# Reading a nanobody interface with Imm1

The starting design is a nanobody modelled against the Streptomyces immunity protein Imm1. Its CDR3 loop lies across the target's strands and neighbouring loops, with CDR2 and part of the framework alongside. All structures and binding outcomes here are computer predictions, not measurements.

Target: MELPAIRKRQCRNGRNVLEFKVRAYYNRSHIDGLAVISTPEDVDTLIEALASGPEFENMATLYSLQREFLPTGVPDHEFLIGANRERLLGIVSYIDDANYLSLGSPEARNEEIVEYYIDDNAREFPASAEIPIPIAREAVKEFLLSGGQRPTCVAWQKEPEI

Starting nanobody: QVQLVESGGGLVQAGDSLRLSCAASGRTDSIKAMAWFRQAPGKEREFVAAIRWIGGSPYYADSVRGRFTISKDNAKNTVNLRMNSLKSEDTAIYYCAAGSNRLYLLLRHVEAYEYWGQGTQVTVSS

Backbone model:
């Protein structure tokens, strides 16, 4: 199923219902019930929560309901978005059959490790993966509007293999 | 099919350490994550720790973070759980699980795992 992005659910009175649905964890209260992200404005709320929220909850995990689940009943992809308030930088990661990680400036920070946290659990990334938060925000909006496709507005590197 | 065999359980004193192992065999090429869950008498099975096979990213429940360490041995299709500073509250049957899920947050949910071991008892006494 291919973008262009807007899927009409039902049309009764000539009104169109926009149906962009992404499930997201970005707050500990979401452990028992994931949030729903439906609009670009919902993405702005999520980014602000990560950037201004607790230090150990600065990365979110998302999946699109517009993609079919695997036969095992789980989604076939994941999108990660982290934001660090002090550095004004963020990270995105996209997982399907491969692991993709954002690629920022590779030159001066290649050996440095930065940490982001989901549910108080640390995830380590090379500093070369950090990108400006506005770029990460746009990537999440593209993910939403494309129905769960890997964003094209970010340069990608594959995550190191084991 | 995939078969999971746990080992390393036993009776220990509070404050002790213990190491559990889980070996996966069979058609393991579809496994993307492995995990430990535990079940105390009269309680529901609860998440302990998981690790993604690609990238090796661990995920811990709050009650064990800082005390338990999950790791994998790529060559043997094995995951280990090193449990330090054991408490009486850690007494349970520990189950190994494996599945095709690749989503990080779903690693804590039983729905992410298609295969389960028979469990190994861990008993922590004062």
């Amino acid at each position: 199923m291919e973008l262009p992005a807007i899927r009409k659910r039902q049309c009764r009175n000539g009104r169109n219902v926009l149906e962009f649905k992404v499930r997201a964890y970005y707050n500990r209260s979401h452990i028992d019930g994931l949030a729903v992200i439906s609009t670009p404005e919902d993405v702005d709320t999520l980014i602000e929560a990560l950037a201004s929220g607790p230090e150990f909850e600065n990365m979110a995990t998302l999946y699109s309901l517009q993609r079919e689940f695997l036969p095992t009943g789980v989604p076939d992809h994941e999108f990660l978005i982290g934001a660090n308030r002090e550095r004004l930088l963020g990270i995105v990661s996209y997982i399907d059959d491969a692991n993709y990680l954002s690629l920022g400036s590779p030159e001066a920070r290649n050996e440095e490790i930065v940490e982001y946290y989901i549910d108080d659990n640390a995830r380590e990334f090379p500093a070369s993966a950090e990108i400006p938060i506005p770029i990460a925000r746009e990537a999440v909006k593209e993910f939403l509007l494309s129905g769960g496709q890997r964003p094209t507005c970010v340069a990608w590197q594959k995550e190191p293999e084991i | 099919q995939v078969q999971l065999v746990e080992s390393g359980g036993g009776l220990v004193q509070a404050g002790d350490s213990l190491r559990l192992s889980c070996a996966a065999s069979g058609r393991t090429d579809s496994i993307k994550a492995m995990a430990w869950f535990r079940q105390a008498p009269g309680k529901e099975r609860e998440f302990v720790a998981a690790i993604r096979w690609i990238g090796g990213s661990p995920y811990y429940a709050d009650s064990v973070r800082g005390r338990f360490t999950i790791s994998k041995d790529n060559a043997k299709n094995t995951v280990n759980l090193r449990m330090n500073s054991l408490k009486s509250e850690d007494t349970a049957i520990y189950y190994c699980a494996a599945g095709s899920n690749r989503l990080y947050l779903l690693l804590r949910h039983v729905e992410a795992y298609e295969y389960w071991g028979q469990g190994t008892q861990v008993t922590v006494s004062s």

Numbering is sequential along each chain, not by an antibody scheme. Residues belong to the binder unless labelled as the target's.

In CDR3, L103 to L106 supply nonpolar contacts, flanked by salt bridges from R102 to target D97 and R108 to target D119. Framework D62 and R65 pair with target R28 and D120.

## CDR3 and the CDR2 flank

The first candidate carries N101R and L106I, and its predicted grip is much looser than the starting design's. N101 rests against target V74, whereas arginine only grazes nearby residues. Position 106 trades target P75 for V74, and the binder shifts. Either added bulk or altered branching may disturb the fit.

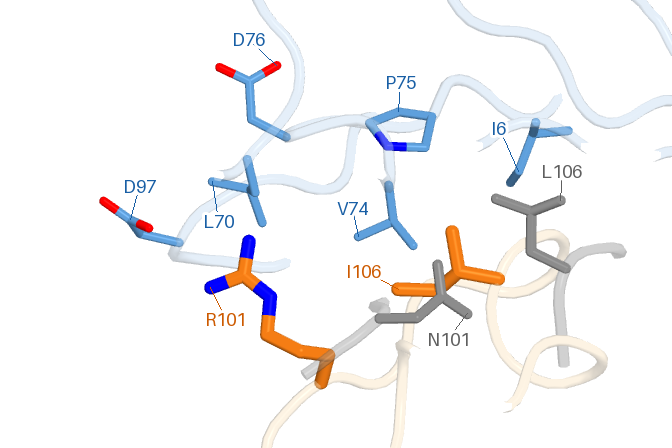
L106I and N101R near target V74 and P75, with old side chains gray, new ones orange and target residues blue. Here and below, any dashes link polar atoms that lie close in one sampled model; the text counts only contacts that most of the models share.

With W53L and I54V, predicted engagement remains steady, so the starting design stays. Position 53 only brushes target I162 either way, while valine keeps the contact with target N99 and adds I162. This edge seems tolerant of smaller nonpolar residues.

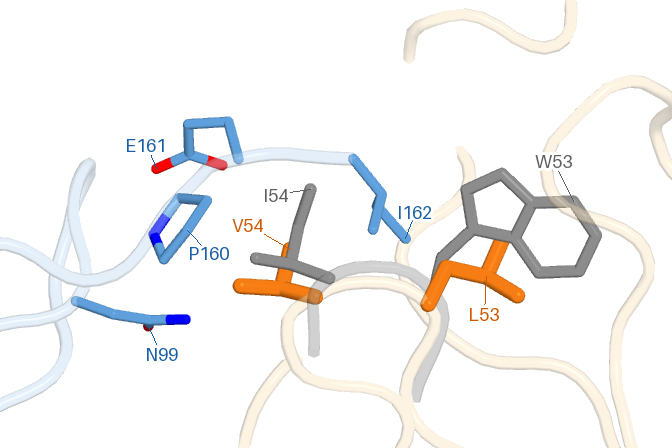
I54V and W53L near target N99 and I162.

In the Y59E and E111Y variant, predicted recognition is far poorer, and the model cannot place the binder reliably. Y59 hydrogen-bonds to target D119, which glutamate might repel. E111 only skims target V74, so its old contact explains little.

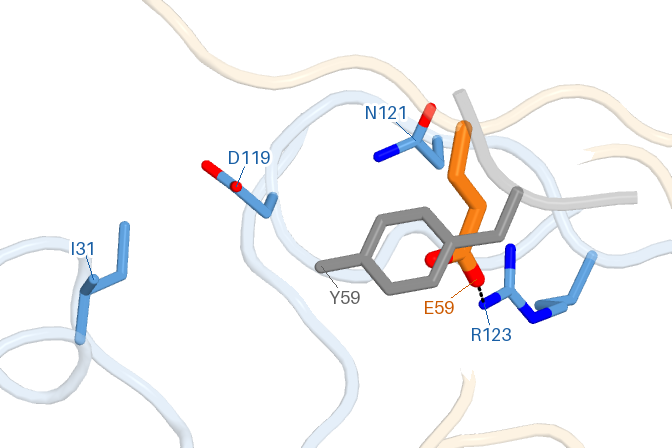
Y59E near target D119 and N121.

The binder carrying N101S and Y104E is predicted to outperform the starting design, and becomes the best design so far. Serine gives up the contact with target V74. Glutamate keeps the backbone hydrogen bond to target E78, reaches target L80 and forms a salt bridge with target R123. That pairing may help, but the binder also shifts, bringing R102 to target E161.

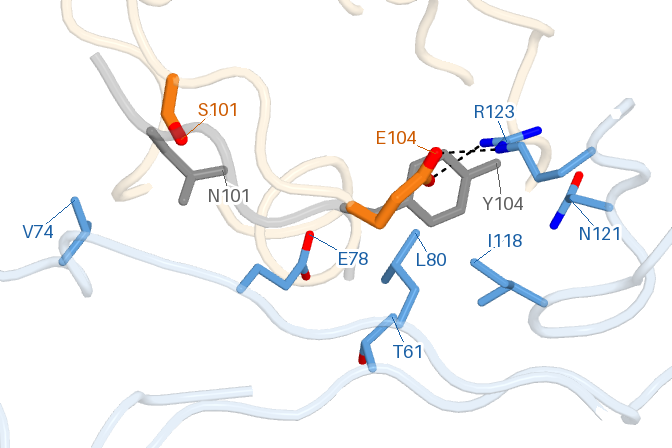
Y104E and N101S with target V74, E78, L80 and R123.

With R102K and L103K, the predicted grip is far looser, and no dependable pose emerges. R102 bonds to target D96, N99 and E161, a network that lysine's single amine may not sustain. L103K also puts charge where leucine meets target P75 and I95.

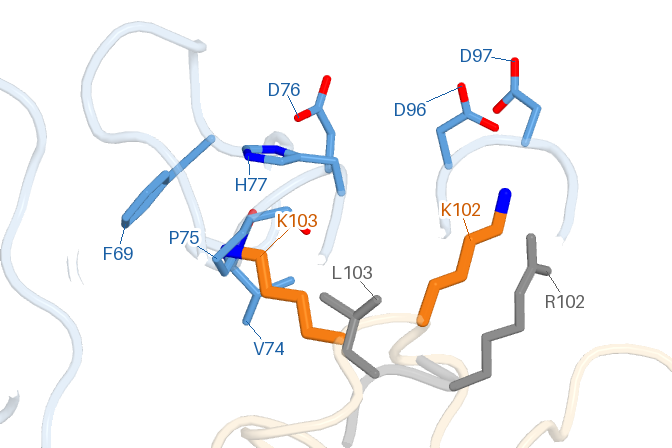
R102K and L103K, laid onto the earlier pose, near target P75 and D96.

With S57N and P58I, predicted engagement fades sharply. Asparagine touches target R123 as serine does, but isoleucine loses proline's backbone hydrogen bond to it. Proline's rigidity may help shape this stretch of CDR2.

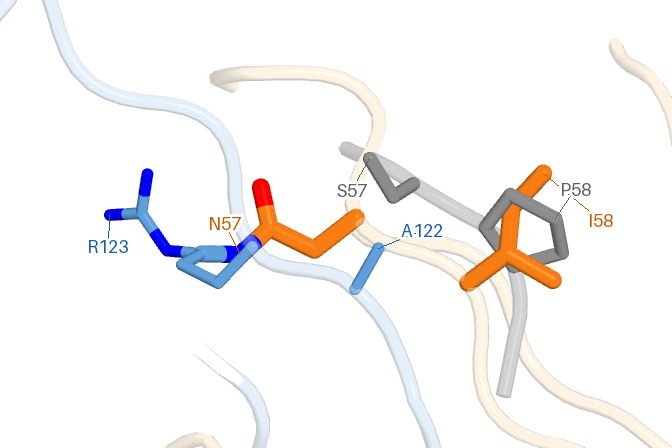
S57N and P58I beside target A122 and R123.

In the L105G and H109F variant, predicted recognition improves, making this the best design so far. Glycine sheds leucine's contacts with target L3, L34 and Y63 but keeps the backbone bond to target E78. Phenylalanine lies against target L3, where histidine touched target M1 and E2. Perhaps glycine lets the loop settle while the ring takes over a nonpolar contact.

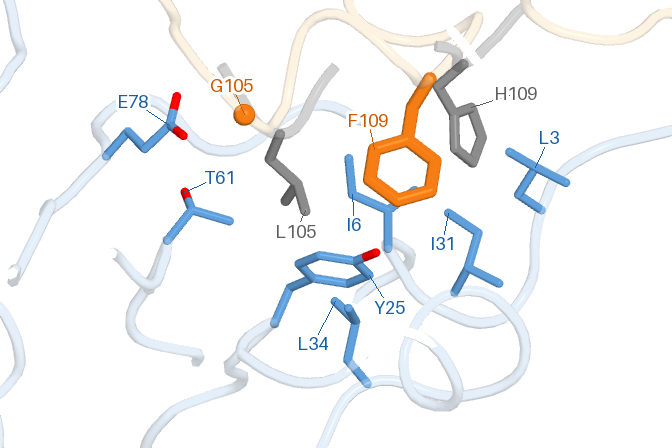
L105G and H109F with target L3, L34 and E78.

## Around target E78 and the C-terminal tail

The binder carrying G55Y and L106K is predicted to fall far short of the best design so far. Tyrosine adds a contact with target E159, which glycine lacks. Lysine still reaches target Y63, V74 and P75, but loses leucine's packing and backbone bond with target E78. This largely nonpolar patch may suit a charge poorly.

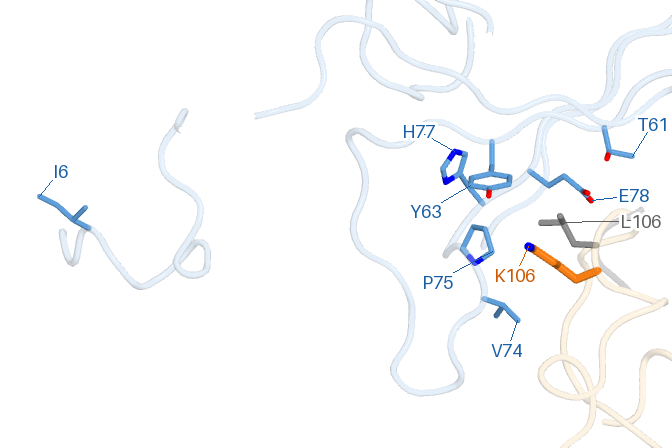
L106K among target Y63, V74, P75 and E78.

Pairing R52H with L106K gives a much looser predicted grip and no reliable pose. R52 forms a salt bridge with target E159, which the shorter, mostly neutral histidine is unlikely to keep. Lysine again displaces the well-packed leucine, so either mutation could be responsible.

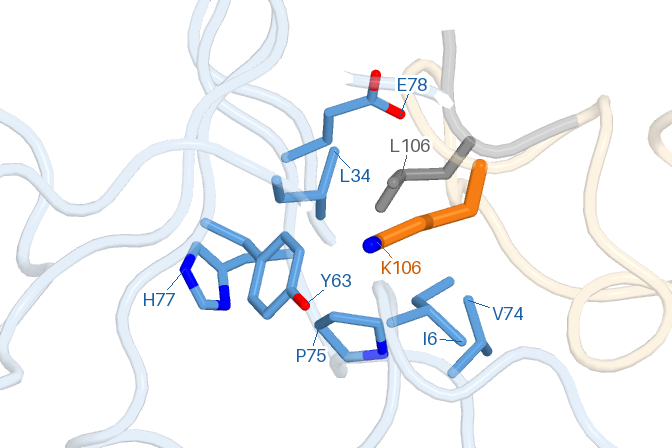
L106K, laid onto the earlier pose, near target Y63 and P75.

With R52P and S101D, predicted engagement drops steeply. Proline loses the salt bridge to target E159 and finds no lasting contact, while aspartate leans on target L70, which serine only grazes. The lost bridge may matter more than relieving R52's closeness to the positive target R123.

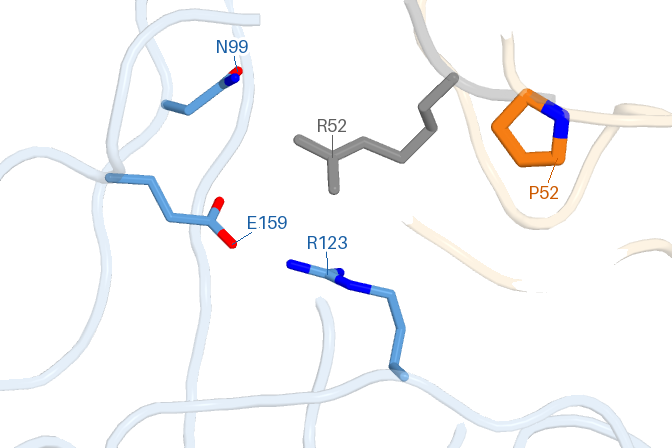
R52P with target R123 and E159.

In the I54M and Y59N variant, predicted recognition is about equal, and neither mutation is kept. Methionine adds target I162 to the contact with E161. Asparagine loses target I118 but keeps N121, suggesting that the ring at 59 is dispensable.

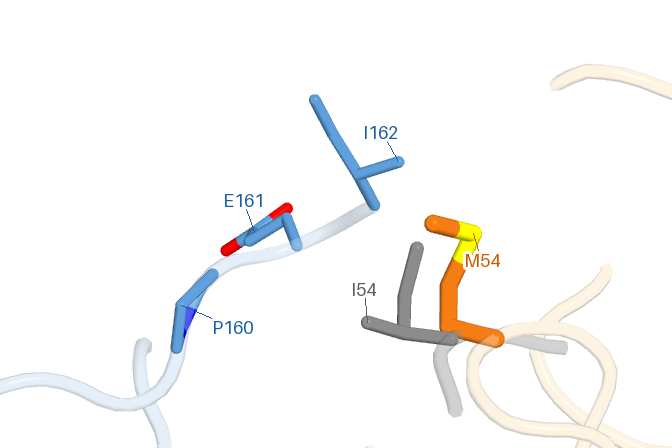
I54M beside target E161 and I162.

The binder carrying G105F and R108P is predicted to underperform the best design so far by a wide margin. Phenylalanine keeps the backbone bond to target E78 and adds contacts with target T61, Y63 and P75. Proline, however, removes the salt bridge to target D119 and may distort the loop. Extra contacts alone do not ensure a better prediction.

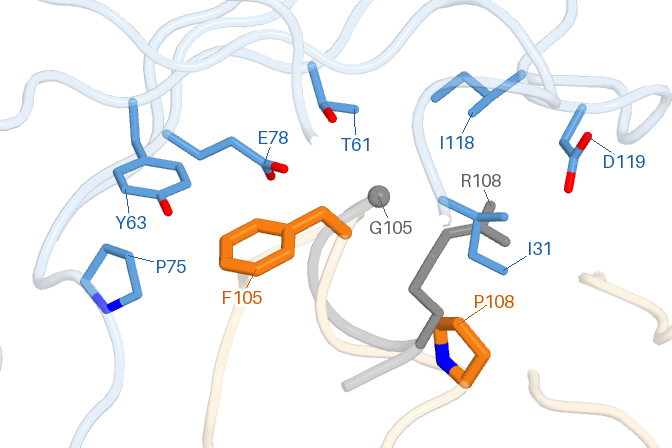
G105F and R108P with target Y63, E78 and D119.

With L106H and E111L, the predicted grip is far looser. Histidine retains target Y63 and P75 but loses V74 and E78. E111 lies along target T72 to V74, with a backbone bond to T72, whereas leucine only skims that loop. The binder shifts, plausibly because both supports weaken.

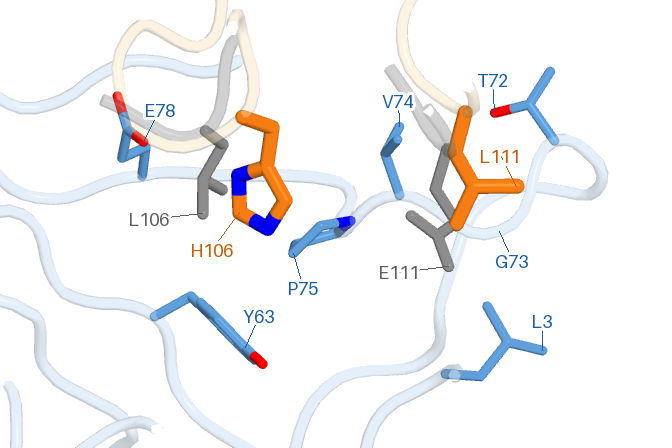
E111L and L106H around target Y63, T72 and V74.

With S101D and L106V, predicted engagement falls sharply, and the pose becomes uncertain. Valine may be too short to span target Y63, V74, P75 and E78 as leucine does. Aspartate replaces a nearly free serine and adds negative charge near an acidic surface.

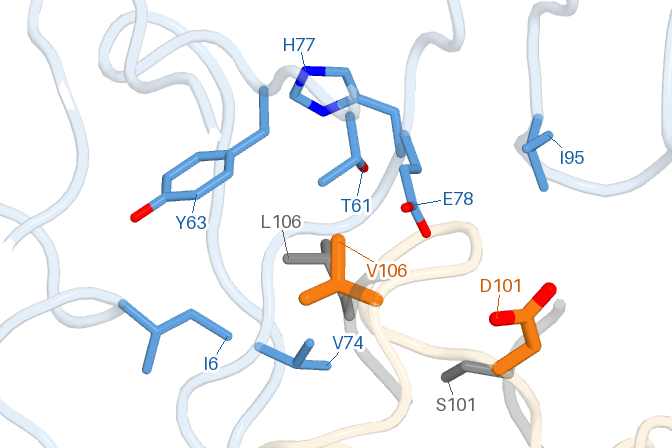
L106V and S101D, laid onto the earlier pose, near target Y63, V74 and E78.

## The strand face around target N121

In the Y59K and L103H variant, predicted recognition is about unchanged, so the best design so far stands. Lysine keeps target N121 but loses I118. Histidine keeps leucine's contact with target V74 and adds hydrogen bonds to target E78 and the P75 backbone. These may merely repay the cost of shedding water.

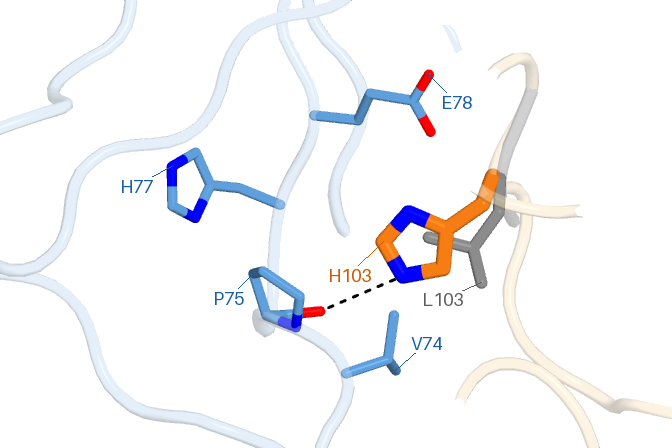
L103H with target V74, P75 and E78.

The binder carrying Y59Q and E104F is predicted to outperform the best design so far, and replaces it. Glutamine keeps target N121 and releases I118. Phenylalanine gives up the salt bridge to target R123 but lies against target M59, L80, I118 and R123, retaining the backbone bond to target E78. It also removes a negative charge near target E159. Nonpolar packing probably helps, though the mutations are not tested separately.

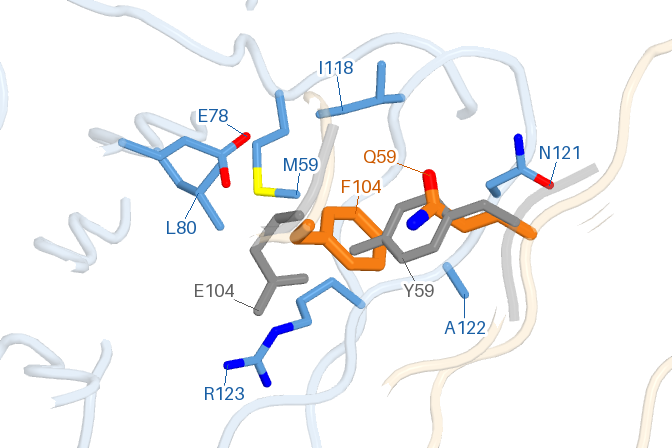
E104F and Y59Q with target M59, L80, I118, N121 and R123.

## What Imm1 asks of a binder

That last candidate is the best overall, predicted to bind far better than the start. It carries Y59Q, N101S, Y104F, L105G and H109F.

Final nanobody: QVQLVESGGGLVQAGDSLRLSCAASGRTDSIKAMAWFRQAPGKEREFVAAIRWIGGSPQYADSVRGRFTISKDNAKNTVNLRMNSLKSEDTAIYYCAAGSSRLFGLLRFVEAYEYWGQGTQVTVSS

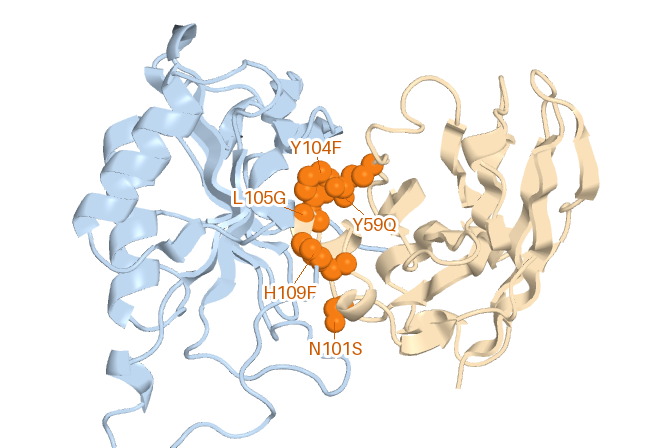
The whole final complex, with the target pale blue, the binder pale orange and changed side chains as orange spheres.

Because mutations come in pairs, preferences at single positions remain inferences. The predictions favor a CDR3 whose backbone at 104 to 106 hydrogen-bonds to target E78, with phenylalanine at 104, glycine at 105 and leucine at 106. They also favor a small neutral residue at 101 and phenylalanine at 109 against target L3.

Around this core, the favored designs keep R52, R102 and R108 paired with target E159, E161 and D119, and E111 along the target's T72 loop. The framework contacts of Y60, D62 and R65 persist but go untested. Positions 53 and 54 tolerate other nonpolar residues, and 59 accepts several polar ones.

The predictions argue against replacing L106, P58 or those three loop arginines, placing a charge at 101, or putting an acid at 59, beside target D119.